A tryptophan in a surface loop is the landmark of this site, which also offers a tyrosine, some small hydrophobic residues and many arginines and glutamates. The target is a TY-Chap N-terminal domain-containing protein from Chloroflexota, possibly just one domain of it, and the binder is a 72-residue minibinder. Every structure and every effect on binding here is a computed estimate, not a measurement.

Target sequence: MKASTPETRIQMFREQLRALMEAPPGSAVVFEIPGRPLAYVQLERTPEGLRGEVCSGDWGPRRRARPLPRAAQERLRGMGWILPPRLREQNPFKPFSPGDPEAIAQEIERIFREIYQCPPDYTVRTEGVLHAKP

Starting binder: MRLMGFRHSIRQSFVVSNDVSSPEDAERLIRAWMAKNGEEIVILERYREGDDTHFFVETKKERLYIFKLERN

At the start, binder Phe6 and His8 lie against the landmark, target Trp59. The binder's third and fourth strands cover target Gly60, Pro61 and nearby charged residues, while its fifth reaches target Leu38, Arg125 and Glu127. Each step edits the parent, meaning the best binder so far, and is compared with it.

Q: Does Arg7Asn do anything to predicted binding?

A: Yes, it weakens it greatly. In the binder's first strand, Arg7 forms a salt bridge with target Glu127, whereas the shorter, neutral asparagine finds no steady partner. Binder Phe6 and Ser9 also lose their packing, so the bridge may steady this whole stretch. The edit is dropped.

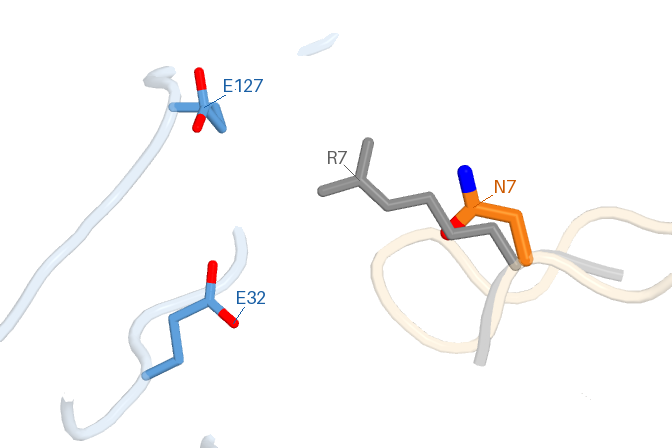
Arg7Asn near target Glu32 and Glu127, with the old side chain in gray, the new one in orange and target residues in blue. Each close-up shows one of several predicted models, with close polar atoms joined by dashes; only those that persist from model to model count as bonds in the text.

Q: Is the His8Arg/Ser9Leu/Glu45Lys/Glu49Trp variant predicted to bind more strongly?

A: No, it appears to bind far more weakly, and the parent stays. The variant cannot be placed reliably on the target. In the parent, binder His8 and Ser9 rest on target Tyr40, while binder Glu45 pairs with target Arg63 and Arg64, and binder Glu49 with target Arg88. A lysine facing arginines plausibly repels them, but no single edit can be blamed.

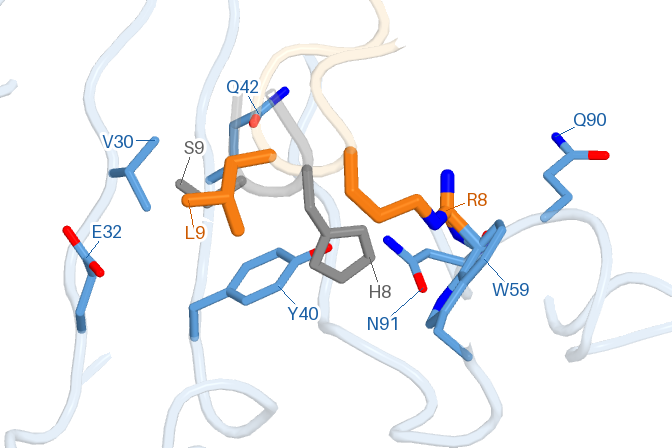
His8Arg and Ser9Leu, with target residues including Val30, Tyr40 and Trp59.

Q: If Ser9Thr/Arg11Asn/Glu45Tyr/Glu62Tyr were built, would it beat the parent at binding?

A: Probably not; it is expected to fall far short and is discarded. The edits remove the charges that link binder Arg11 to target Glu53, binder Glu45 to target Arg63 and Arg64, and binder Glu62 to target Arg125. That may be too much to lose together, though no dependable arrangement emerges to show what the replacements do.

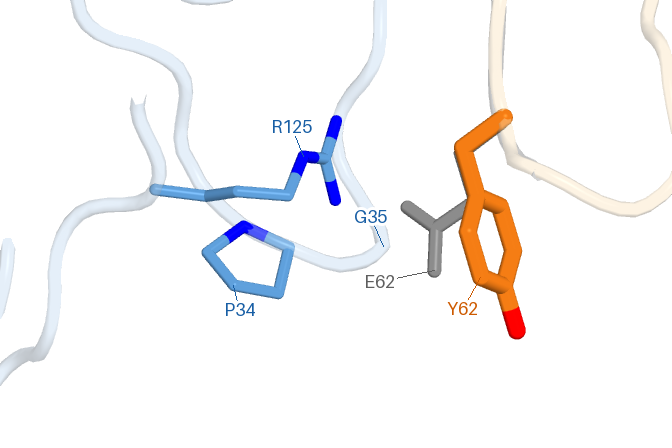
Glu62Tyr laid onto the parent's pose, beside target Pro34, Gly35 and Arg125.

Q: Could you say whether, after Ile10Leu, the modelled binder attaches better?

A: No, about as before, so isoleucine stays. This binder loop residue touches target Leu130, and leucine reaches target Val30 as well. The hydrophobic patch seems content with either shape.

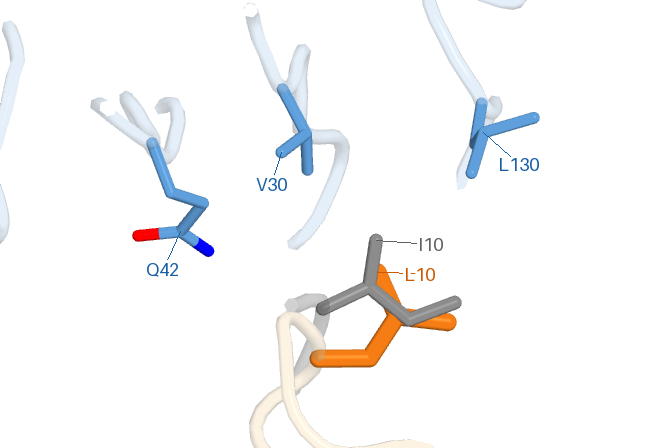
Ile10Leu with target Val30, Gln42 and Leu130.

Q: Does Ser9Asp/Arg11Val/Glu58Leu/Glu62Arg change computed binding at all?

A: Yes, it weakens it sharply, leaving no trustworthy docking, and the parent stands. Valine cannot replace the bridge from binder Arg11 to target Glu53, and binder position 62 now carries the same charge as its former partner, target Arg125. These are plausible causes, but binder Ser9, against target Val30 and Tyr40, and binder Glu58, grazing target Pro37, change too.

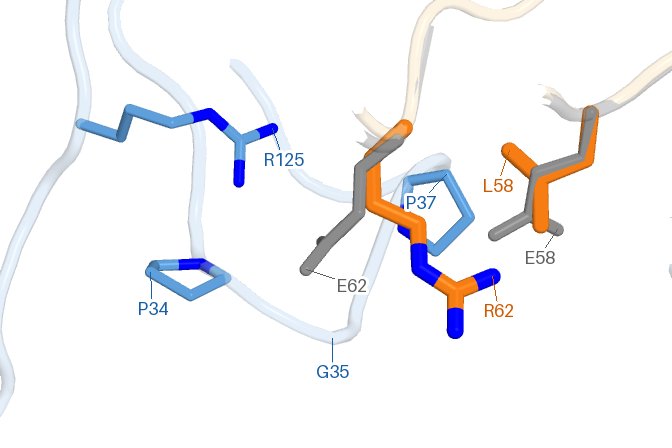
Glu62Arg and Glu58Leu laid onto the parent's pose, near target Gly35, Pro37 and Arg125.

Q: Is the Phe14Tyr variant predicted to bind more strongly?

A: No, it appears comparable and is not kept. Neither ring at this spot in the binder's second strand stays in contact with the target, so the added hydroxyl has no evident partner there.

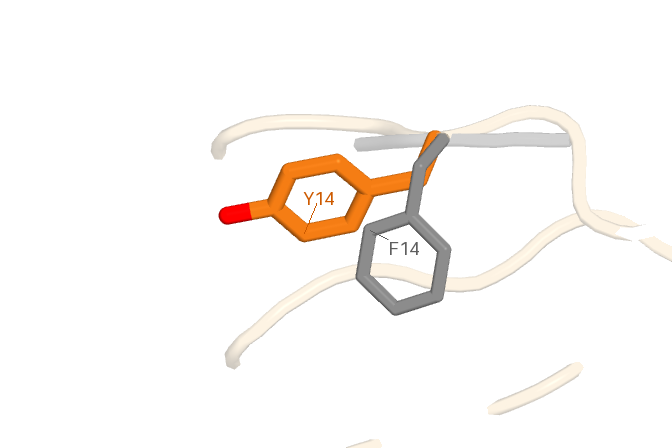
Phe14Tyr, with no target residue close enough to draw.

Q: Assuming Lys36Glu were built, would it outdo the parent?

A: Probably not; they are predicted to be even, and lysine remains. The position lies in the binder's helix and engages the target with neither side chain, which likely explains why reversing its charge matters so little.

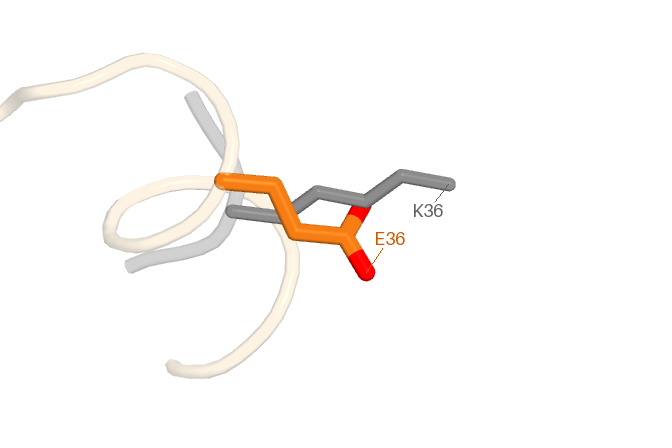
Lys36Glu, with no target residue within drawing range.

Q: After Tyr47Asn, is the binder expected to attach better than before?

A: No, it is expected to attach much less well, so tyrosine stays. From the binder's third strand, Tyr47 lies against target Gly60, Pro61 and Glu89 and hydrogen-bonds to that glutamate. With asparagine, no convincing complex forms in the prediction. The ring's breadth and reach probably make it an anchor.

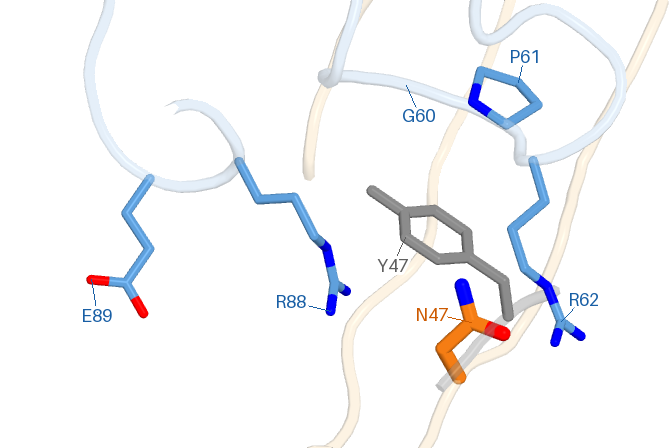
Tyr47Asn with target residues including Gly60, Pro61 and Glu89.

Q: Does Arg7His/His8Phe/Ile43Glu/Glu49Gln have any effect on predicted binding?

A: Yes, it weakens it greatly, and the set is dropped. The binder shifts, and its positions 7 and 49 lose their salt bridges to target Glu127 and Arg88. Binder Phe8 still touches target Tyr40 but gives up the hydrogen bonding and the contact with target Trp59, while binder Glu43 stays against target Arg64. New hydrogen bonds to target Glu32 and Gln42 apparently do not compensate. The result echoes Arg7Asn, although no edit is isolated here.

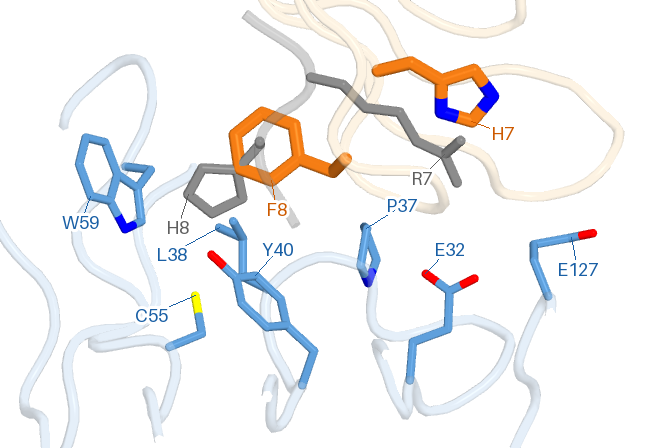
His8Phe and Arg7His, with target residues including Tyr40, Trp59 and Glu127.

Q: Is the Arg63Tyr variant predicted to hold the target more tightly?

A: No, it appears to bind more weakly, and arginine stays. The binder's own Arg63, in its fifth strand, bridges to target Glu127. Tyrosine instead rests against target Arg125 and Glu127, and binder Lys61 gains a backbone hydrogen bond, but binder Phe6, Ser9 and Tyr47 lose contacts. Charge pairing seems to suit this spot better than aromatic packing.

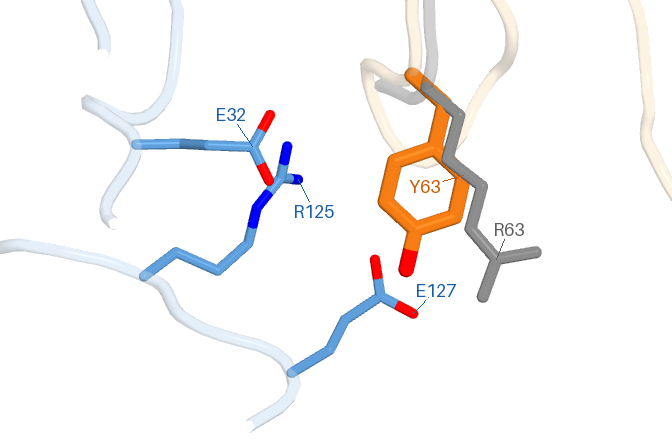
Binder Arg63Tyr with target Glu32, Arg125 and Glu127.

Q: Would Arg11Glu, if built, beat the parent at binding?

A: Probably not; it is predicted to fall short and is set aside. In the binder's second strand, Arg11 pairs with target Glu53, so the edit puts acid beside acid. That likely repulsion, with some contacts lost elsewhere, seems to outweigh new contacts from binder His8 and Ile66 to target Trp59.

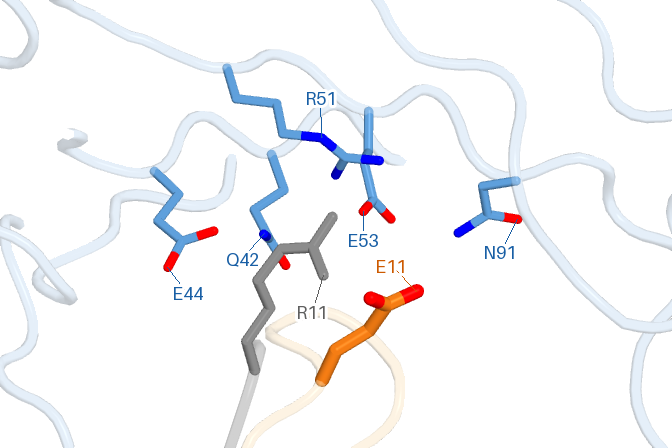
Arg11Glu with target residues including Gln42, Arg51 and Glu53.

Q: Could you say whether Arg11Lys/Glu49Asp/Phe56Asp/Leu64Phe makes the modelled binder attach better?

A: No, it attaches far less well in the prediction, with no settled placement, and the parent stands. Binder positions 11 and 49 keep their charges but lose reach, and position 64 grows bulkier where it met target Leu38. Phe56Asp removes a fourth-strand ring that covered target Gly60, Pro61 and Arg64. It is the most drastic change chemically, but its share of the loss is unknown.

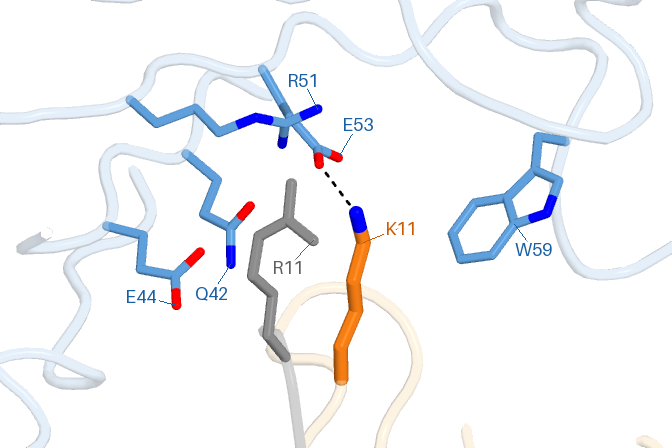
Arg11Lys with target residues including Glu44, Glu53 and Trp59.

Q: Does Phe6Met/Gln12His/Val15Glu/His54Lys do anything to predicted binding?

A: Yes, it strengthens it, and this variant becomes the parent. In the binder's fourth strand, Lys54 turns a hydrogen bond with target Glu89 into a salt bridge. Flexible binder Met6 keeps the packing against target Trp59, and binder Ile66 joins it. Binder His12 only brushes target Lys133, and binder Glu15 has no lasting contact. The new bridge and packing are attractive explanations, but the credit belongs to the set.

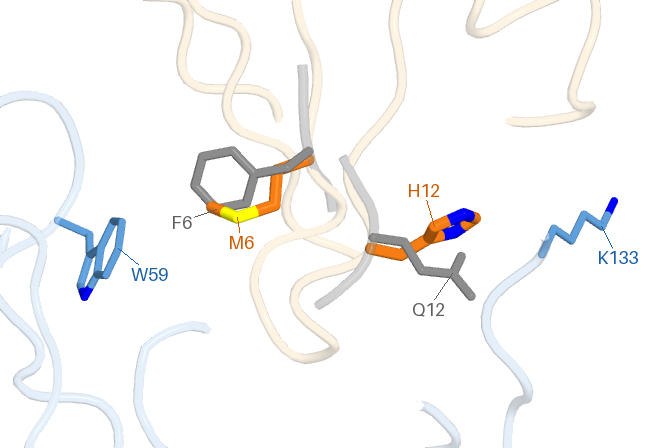
Gln12His and Phe6Met with target Trp59 and Lys133.

Q: Is the Ile10Val/Arg11Met/Glu45Ala/Lys54Thr variant predicted to bind more strongly than this parent?

A: No, it appears far weaker and is dropped. Binder Met11, Ala45 and Thr54 are uncharged, so their positions lose the bridges to target Glu53, Arg63, Arg64 and Glu89. Binder Tyr47 also lets go of target Glu89, and binder Val10 misses target Val30. Fresh packing against target Gln42, Trp59 and Pro37 seems a poor substitute.

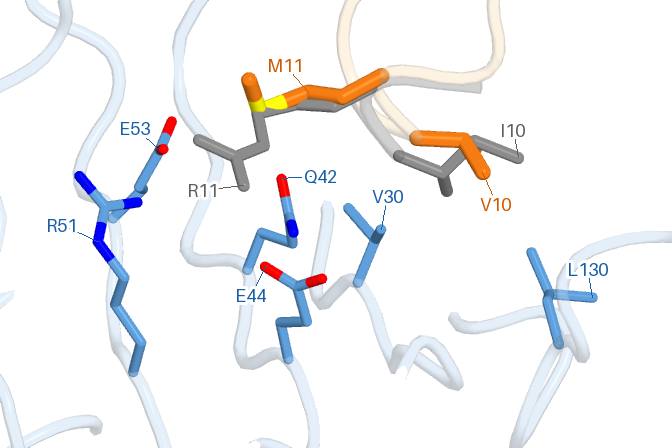
Arg11Met and Ile10Val, with target residues including Val30, Gln42, Glu53 and Leu130.

Q: Assuming Lys61Arg were built, would it bind better than the parent?

A: Probably not; they are expected to be level, so lysine stays. In this binder loop, either side chain carries a positive charge and merely skims target Arg125.

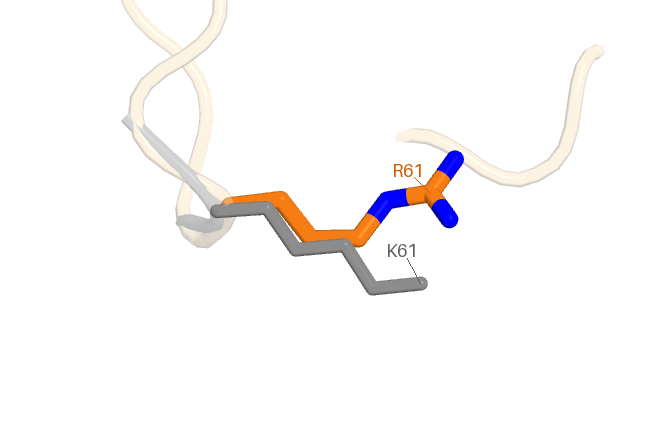
Lys61Arg, with no target residue near enough to be drawn.

Q: After Ile10Val alone, does the modelled binder attach better?

A: No, about as before, and isoleucine is retained. The smaller valine keeps target Leu130 and loses target Val30 at no clear cost. This suggests that the previous step's large loss involves its other edits, which all remove charges.

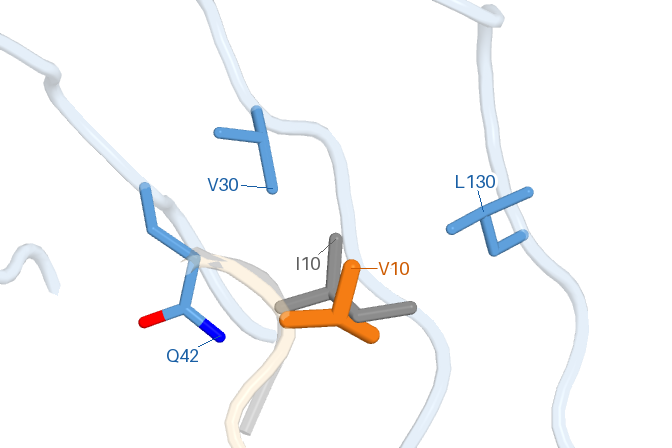
Ile10Val with target Val30, Gln42 and Leu130.

Q: Does His8Val alter computed binding at all?

A: Yes, it strengthens it, and the edit is carried forward. Like histidine, valine in this binder loop nestles against target Tyr40 and Trp59. The parent's hydrogen bond to target Tyr40 gives way to a backbone one, which needs no polar binder side chain. Binder Leu64 gains packing on target Pro37, while binder Tyr47 loses its packing on target Glu89. A compact hydrophobic group may fit the two rings better, though the contacts do not settle why.

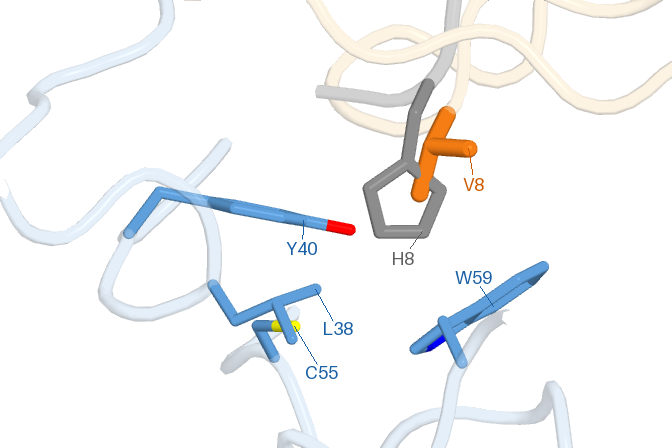
His8Val with target Leu38, Tyr40, Cys55 and Trp59.

The best design overall carries Phe6Met/His8Val/Gln12His/Val15Glu/His54Lys. It is predicted to bind far better than the start, with a confidently modelled interface.

Final binder: MRLMGMRVSIRHSFEVSNDVSSPEDAERLIRAWMAKNGEEIVILERYREGDDTKFFVETKKERLYIFKLERN

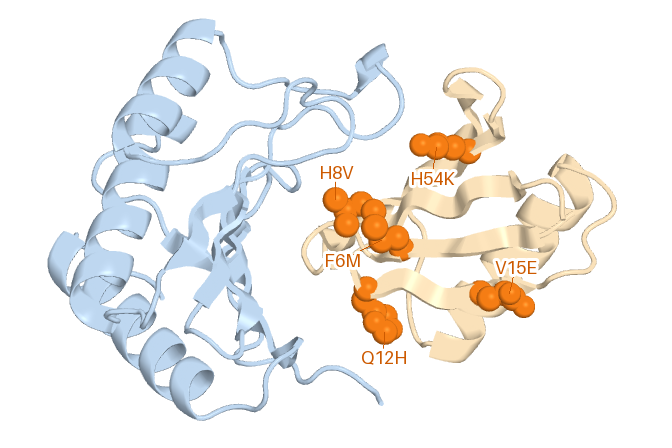
The whole final complex, with the target in pale blue, the binder in pale orange and side chains that differ from the start as orange spheres.

The predictions favor hydrophobic packing supported by matched charges. Binder Met6, Val8 and Ile66 meet target Trp59, with valine preferred over histidine at position 8, beside target Tyr40. Binder position 10 accepts isoleucine, leucine or valine against target Leu130. Over target Gly60 and Pro61, the predictions favor aromatic rings: binder Tyr47 and, less certainly, Phe56.

Among the charges, single edits support arginine at binder positions 7 and 63, facing target Glu127, and at 11, facing target Glu53. Grouped edits suggest, less firmly, lysine at binder position 54 for target Glu89, and glutamates at 45, 49 and 62 for the target's arginines. The swaps tried at binder positions 14, 36 and 61 make little predicted difference. What the predictions advise against is neutralizing or reversing the paired charges, even in exchange for more packing, and trading an anchoring ring for a short polar side chain.